Client: My target is a DUF1428 domain-containing protein from Bacillaceae: MAHLLVYLYKIKPEAKEKFLEISAKTNKKFQEYGGVTEQIFKLSPSSKNYGISLIPEKLDVKEDEELWIGLLHFQSEEHVRITMEDFDSDKEVNELLNEFVAHVAPLDHILFGEFVSEHTTIKR

The starting design is a 67-residue minibinder: SLTESEQIDERYDREMKALKERLAALKERLEHASGDEAKEIEKQIIKVRQEQMKLFRKHMREQYRAN

Computed backbone of the complex, before any changes:
């Protein structure tokens, strides 16, 4: 079953350049270890609510912060495990993540969820 | 009794709570500090934030190995 890893980042605008710089470098490592890419999007600045609740209201996003989403698509739980074992063991990745929490956003400004594609008929 | 996965989550929650409490205390001290003291407190805050990231990555690895 496909797995989707979702990261939500609350980032101050002045940290945007460093955020994108680090994201580009970690994506080279994701490509190396798992053949995947974290797709990065900034929440669109829109006043329209389209008749449903807005994400920033529920996540306590401050007026001086921007909300970003990162999406990693994996083919299976094993694909996640193998990729992340190598990724997390890489010294350069460790340095990039230390730089991230020092200069971009602390861990408490990051939200994480892992989503699984559900099917009614197929179990491998 | 707790499963291995539940034990891993409980340990993570406990350790992360301790780091969050250290971070809150450092931030409060920073509000009342200046000069060299403030610079030292800012360095300690960065170190705690790095420890939190390290703990998060360890937790993720442990859960993948347990499942």
């Amino acid at each position: 079953m496909a797995h989707l890893l979702v990261y939500l980042y609350k980032i101050k605008p002045e940290a945007k350049e460093k955020f994108l710089e680090i994201s580009a470098k970690t994506n080279k490592k994701f490509q190396e270890y798992g053949g995947v890419t974290e797709q990065i999007f900034k929440l669109s600045p829109s006043s329209k609510n389209y008749g449903i609740s807005l994400i920033p209201e529920k996540l306590d996003v401050k007026e001086d912060e921007e909300l970003w989403i990162g999406l990693l698509h994996f083919q299976s739980e094993e694909h996640v495990r193998i990729t992340m074992e190598d990724f997390d063991s890489d010294k350069e990745v460790n340095e990039l993540l230390n730089e991230f929490v020092a200069h971009v956003a602390p861990l408490d400004h990051i939200l994480f969820g892992e989503f699984v594609s559900e099917h009614t008929t197929i179990k491998r | 009794s707790l499963t291995e996965s539940e034990q891993i989550d409980e340990r993570y929650d406990r350790e992360m709570k301790a780091l969050k409490e250290r971070l809150a205390a450092l931030k409060e001290r920073l509000e009342h500090a200046s000069g060299d003291e403030a610079k030292e407190i800012e360095k300690q805050i960065i170190k705690v934030r790095q420890e939190q990231m390290k703990l998060f990555r360890k937790h993720m690895r442990e859960q993948y190995r347990a499942n």

How does it sit on the target?

Consultant: All the structures and effects here come from computation, not from experiment. The binder uses its second helix. Its Ile46, Arg49, Gln52, Met53 and Phe56 cover a hydrophobic patch formed by target Val101, Ala102, Pro106 and Leu107, while its Gln50 hydrogen-bonds to the backbone of target Asn98. Further along, binder Arg57 and Arg61 meet target Asp88, binder Met60 rests on target Phe112, and binder Tyr64 reaches target Val80, Arg81 and Glu114.

Client: Is binding increased, decreased or unchanged by F56M, R57W and M60R together?

Consultant: Predicted to decrease. The mutant has no reliable placement, so I can only infer why. Tryptophan cannot keep Arg57's salt bridge to target Asp88, and M60R puts a charge where methionine lay against target Phe112. F56M also takes a ring away from target Leu107.

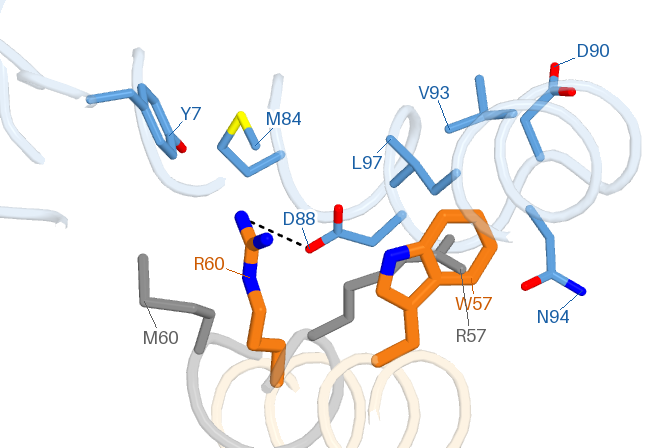
R57W and M60R, with old side chains gray, new ones orange, and target residues including Asp88, Asn94 and Leu97 blue. The close-ups each come from a single predicted structure, whose polar contacts are dashed; the description keeps to bonds found in a majority of the models.

Client: Does binding rise after M53F?

Consultant: No, it is predicted to fall. Binder Met53 nestles against target Val101 and Leu107, and no convincing complex emerges with phenylalanine. A rigid ring may fit this spot less well than a flexible chain.

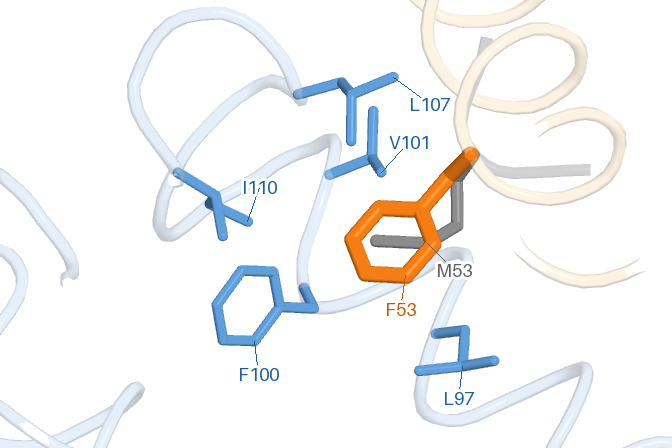
M53F among target Leu97, Phe100, Val101, Leu107 and Ile110.

Client: Which binds more tightly, the Y64R mutant or the starting design?

Consultant: Neither; they look equivalent in the predictions. Tyrosine touches target Val80 and Arg81 and hydrogen-bonds to Glu114, whereas arginine lies against target Met84. The trade appears even, and the starting design stays.

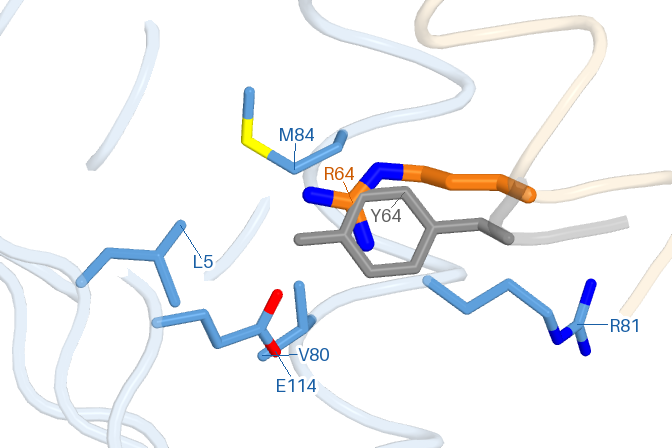
Y64R near target Val80, Arg81, Met84 and Glu114.

Client: Does R57K weaken binding?

Consultant: Yes, it is expected to. Binder Arg57 forms a salt bridge with target Asp88 and hydrogen-bonds to that residue's backbone and to target Asn94. The lysine mutant cannot be placed confidently. It keeps the charge, but probably lacks the reach and branched head for that network.

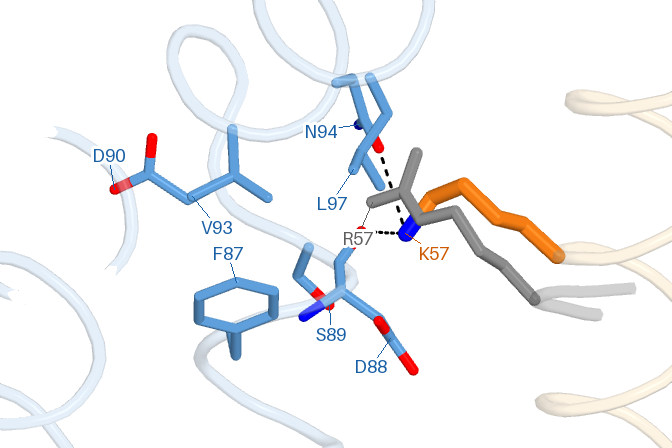
R57K near target Asp88, Asn94 and Leu97.

Client: What are R49K, Q52D and R61E likely to do together?

Consultant: Greatly diminish predicted binding, leaving the pose uncertain. Glutamate could repel target Asp88, aspartate brings charge beside target Leu107, and lysine may cover target Val101 and Pro106 less well. Their shares cannot be separated.

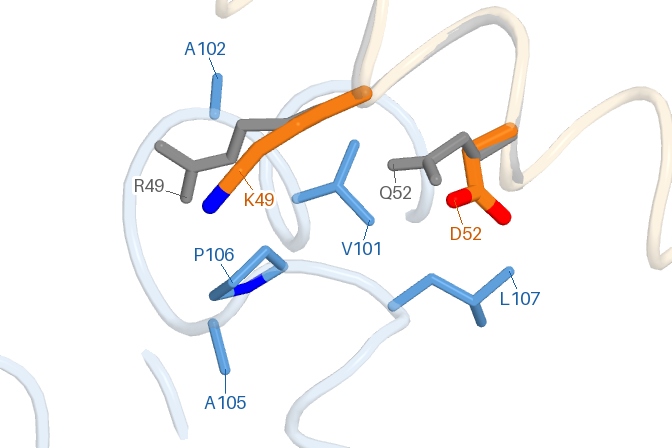
R49K and Q52D, overlaid on the earlier pose, near target Val101, Pro106 and Leu107.

Client: Is the R49Y, Q50V, F56W mutant affinity-enhancing, affinity-reducing or neutral?

Consultant: Strongly affinity-reducing, as modelled. The original residues touch target Asn98, Val101, Pro106 and Leu107, and the new contacts are unresolved. One possible cost is that valine's side chain cannot replace Gln50's hydrogen bond to the target backbone.

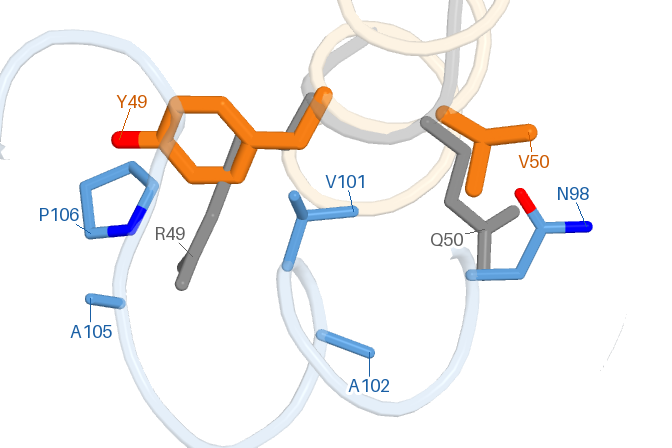
R49Y and Q50V, overlaid on the earlier pose, near target Asn98, Val101 and Pro106.

Client: How would you classify the effect of R49A, F56I and Y64F?

Consultant: A large predicted decrease, with no dependable pose. Alanine and isoleucine offer less surface to the target's hydrophobic patch, and phenylalanine lacks the hydroxyl that bonds to target Glu114. Any of these might contribute.

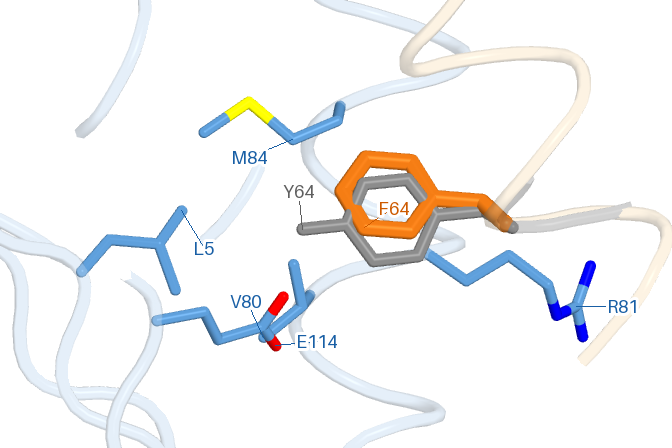
Y64F, overlaid on the earlier pose, near target Val80, Arg81 and Glu114.

Client: Does binding rise after Q52F?

Consultant: No, computed binding falls sharply. Binder Gln52 leans on target Leu107, and the phenylalanine mutant finds no clear docking position. Even beside a leucine, the ring may be too bulky.

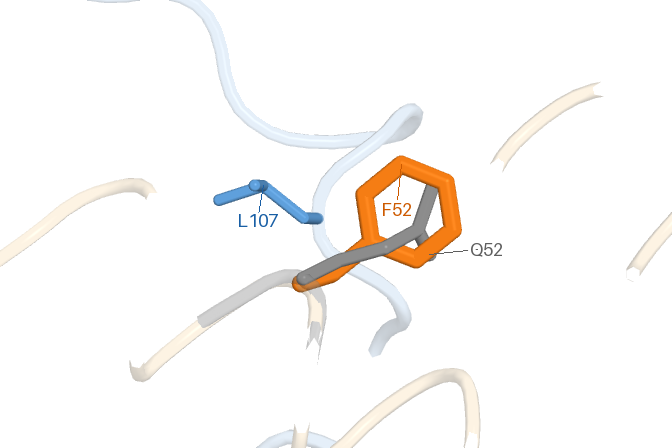
Q52F, overlaid on the earlier pose, beside target Leu107.

Client: Which binds more tightly, the R49Y mutant or the starting design?

Consultant: The mutant, by a wide predicted margin, making it the best design so far. Tyrosine touches target Val101 and Pro106 as arginine did, but an uncharged ring plausibly suits those nonpolar residues better. Elsewhere, binder Arg61 gains a salt bridge to target Asp88, and binder Tyr64 adds packing against target Glu77 and Glu114. Binder Arg57 loses its hydrogen bonds to the target's Asp88 backbone and Asn94.

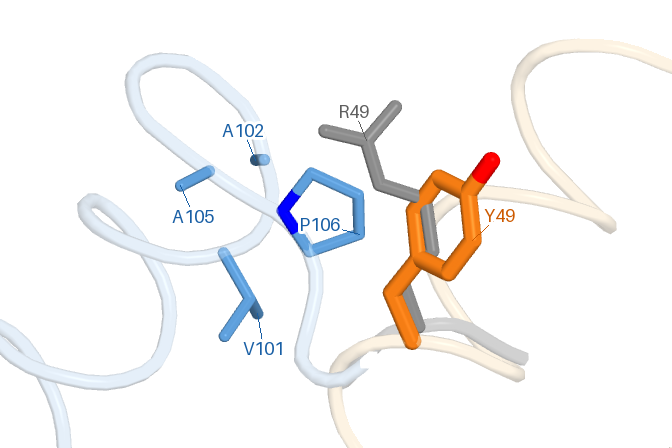
R49Y beside target Val101, Ala102, Ala105 and Pro106.

Client: With R49Y carried forward, does Y64R weaken binding?

Consultant: Yes, in this background it is predicted to. Arginine meets target Met84 and pairs with target Asp88, while binder Arg61 loses that pairing and Arg57 regains its hydrogen bonds. Here, that apparently fails to repay the loss of tyrosine's contacts with target Glu77, Val80, Arg81 and Glu114.

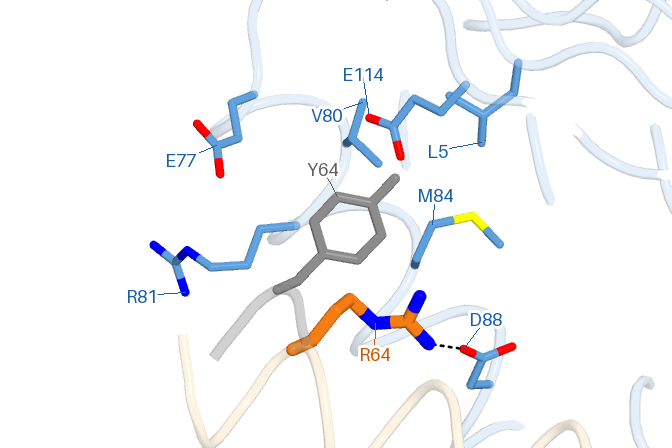
Y64R near target Glu77, Met84, Asp88 and Glu114.

Client: What's F56W likely to do?

Consultant: Diminish predicted binding greatly. In the best design so far, Phe56 contacts target Leu107 and Phe112. Tryptophan touches the same pair, so the contacts don't explain the drop.

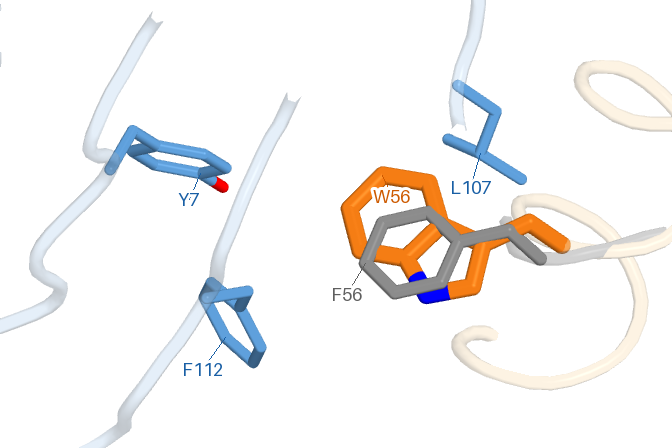
F56W near target Tyr7, Leu107 and Phe112.

Client: Is F56M affinity-enhancing, affinity-reducing or neutral?

Consultant: Predicted to be strongly affinity-reducing, with no settled pose. Methionine is hydrophobic, but may miss the flat face that a ring presents to target Leu107 and Phe112.

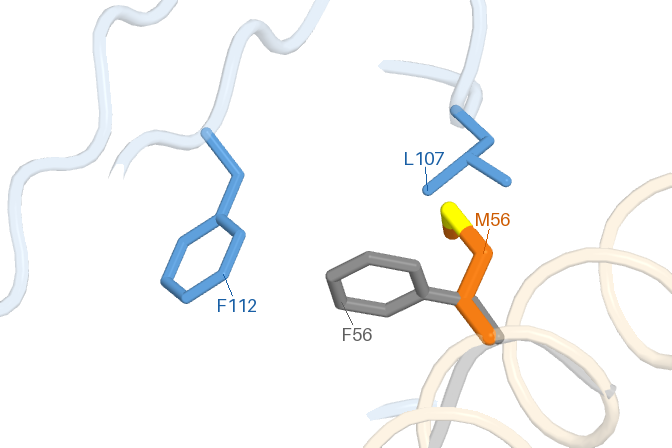
F56M, overlaid on the earlier pose, beside target Leu107 and Phe112.

Client: Do M16Q, Q52I and F56I increase binding, decrease it or leave it unchanged?

Consultant: They decrease it greatly in the model, and the placement is unreliable. All three binder positions adjoin target Leu107, though Met16, on the first helix, only grazes it. Adding polarity there and two beta-branched residues to the binding helix could disturb the fit.

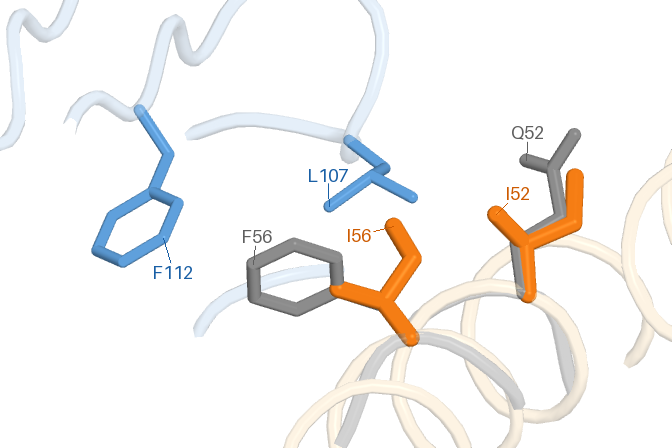
F56I and Q52I, overlaid on the earlier pose, near target Leu107 and Phe112.

Client: Does binding rise after Y49H, Q52K and Y64I?

Consultant: No, it is predicted to fall steeply, without a trustworthy pose. Histidine offers target Val101 and Pro106 a smaller, more polar ring, lysine puts a positive charge by target Leu107, and isoleucine cannot hydrogen-bond to target Glu114. Each is only a possible cause.

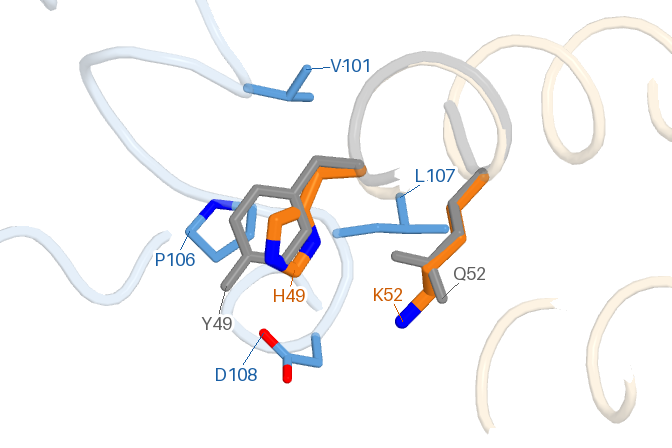
Y49H and Q52K, overlaid on the earlier pose, near target Val101, Pro106, Leu107 and Asp108.

Client: Which binds more tightly, the Q50N, Q52M, R65H mutant or the best design so far?

Consultant: The best design so far, by a large computed margin. The mutant's contacts are uncertain. Asparagine may be too short to reach the backbone of target Asn98, methionine changes the surface facing target Leu107, and histidine probably forfeits binder Arg65's salt bridge with target Glu85.

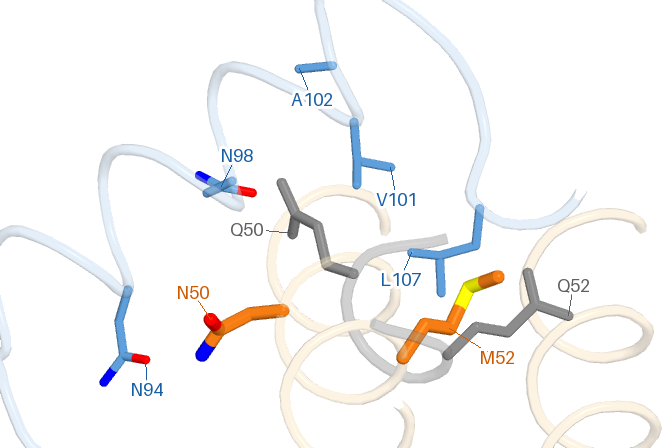
Q50N and Q52M near target Asn98, Val101 and Leu107.

Client: Do K54F, F56W and Y64R together weaken binding?

Consultant: No, they are predicted to strengthen it, and all three are kept. Binder Trp56 lies against target Leu107 and Phe112, as phenylalanine did. Binder Arg64 keeps target Arg81 and adds Met84, giving up Glu77, Val80 and Glu114. Binder Arg57 recovers its hydrogen bonds, while Arg61 leaves target Asp88.

Position 54 makes no consistent target contact before or after. Since F56W and Y64R each hurt this background alone, the gain seems to depend on the combination. The contacts don't show why, and no mutant isolates K54F.

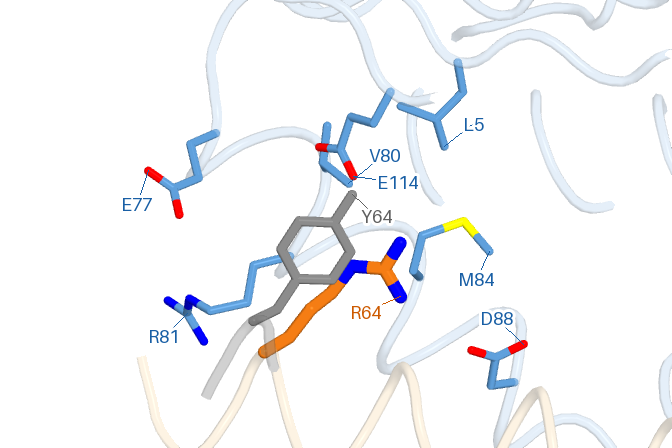
Y64R near target Arg81, Met84, Asp88 and Glu114.

Client: On that design, what are D36A, K43E and Q52E likely to do?

Consultant: Likely nothing to predicted binding, so they are not kept. Binder positions 36 and 43 have no lasting hold on the target either way. Glutamate has nearly glutamine's shape, which may be why it preserves the contact with target Leu107.

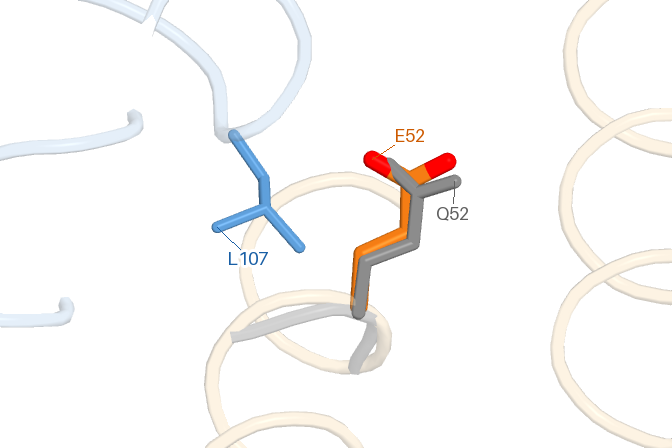
Q52E beside target Leu107.

Client: Which design is best overall?

Consultant: The one with R49Y, K54F, F56W and Y64R. It has a confidently modelled interface and is predicted to bind far better than the start: SLTESEQIDERYDREMKALKERLAALKERLEHASGDEAKEIEKQIIKVYQEQMFLWRKHMREQRRAN

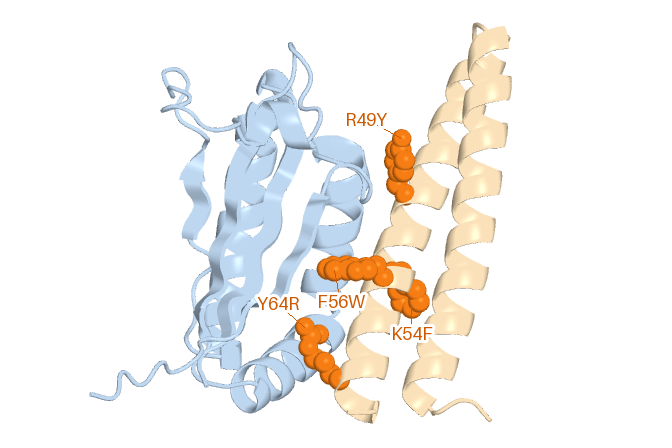
The final complex, with the target pale blue, the binder pale orange and the side chains that differ from the start as orange spheres.

Client: So what does this target want from a binder?

Consultant: The predictions favor a helix that covers the hydrophobic patch, with polar anchors alongside. The clearest gain is tyrosine at binder position 49, against target Val101 and Pro106. They also favor flexible Met53 by target Val101, a glutamine-shaped residue at 52 by target Leu107, and an aromatic ring at 56 against target Leu107 and Phe112. Binder Ile46 and Met60 add nonpolar contacts, though neither is varied alone.

Among the binder's anchors, arginine is preferred to lysine at 57, facing target Asp88 and Asn94. Gln50 by target Asn98 and Arg65 by target Glu85 look worth keeping, on the evidence of combined mutations only.

The predictions argue against phenylalanine at 52 or 53 and against losing the ring at 56. Binder Trp56 and Arg64 are favored only together with Phe54 in the Tyr49 design, so avoid treating either as an improvement on its own.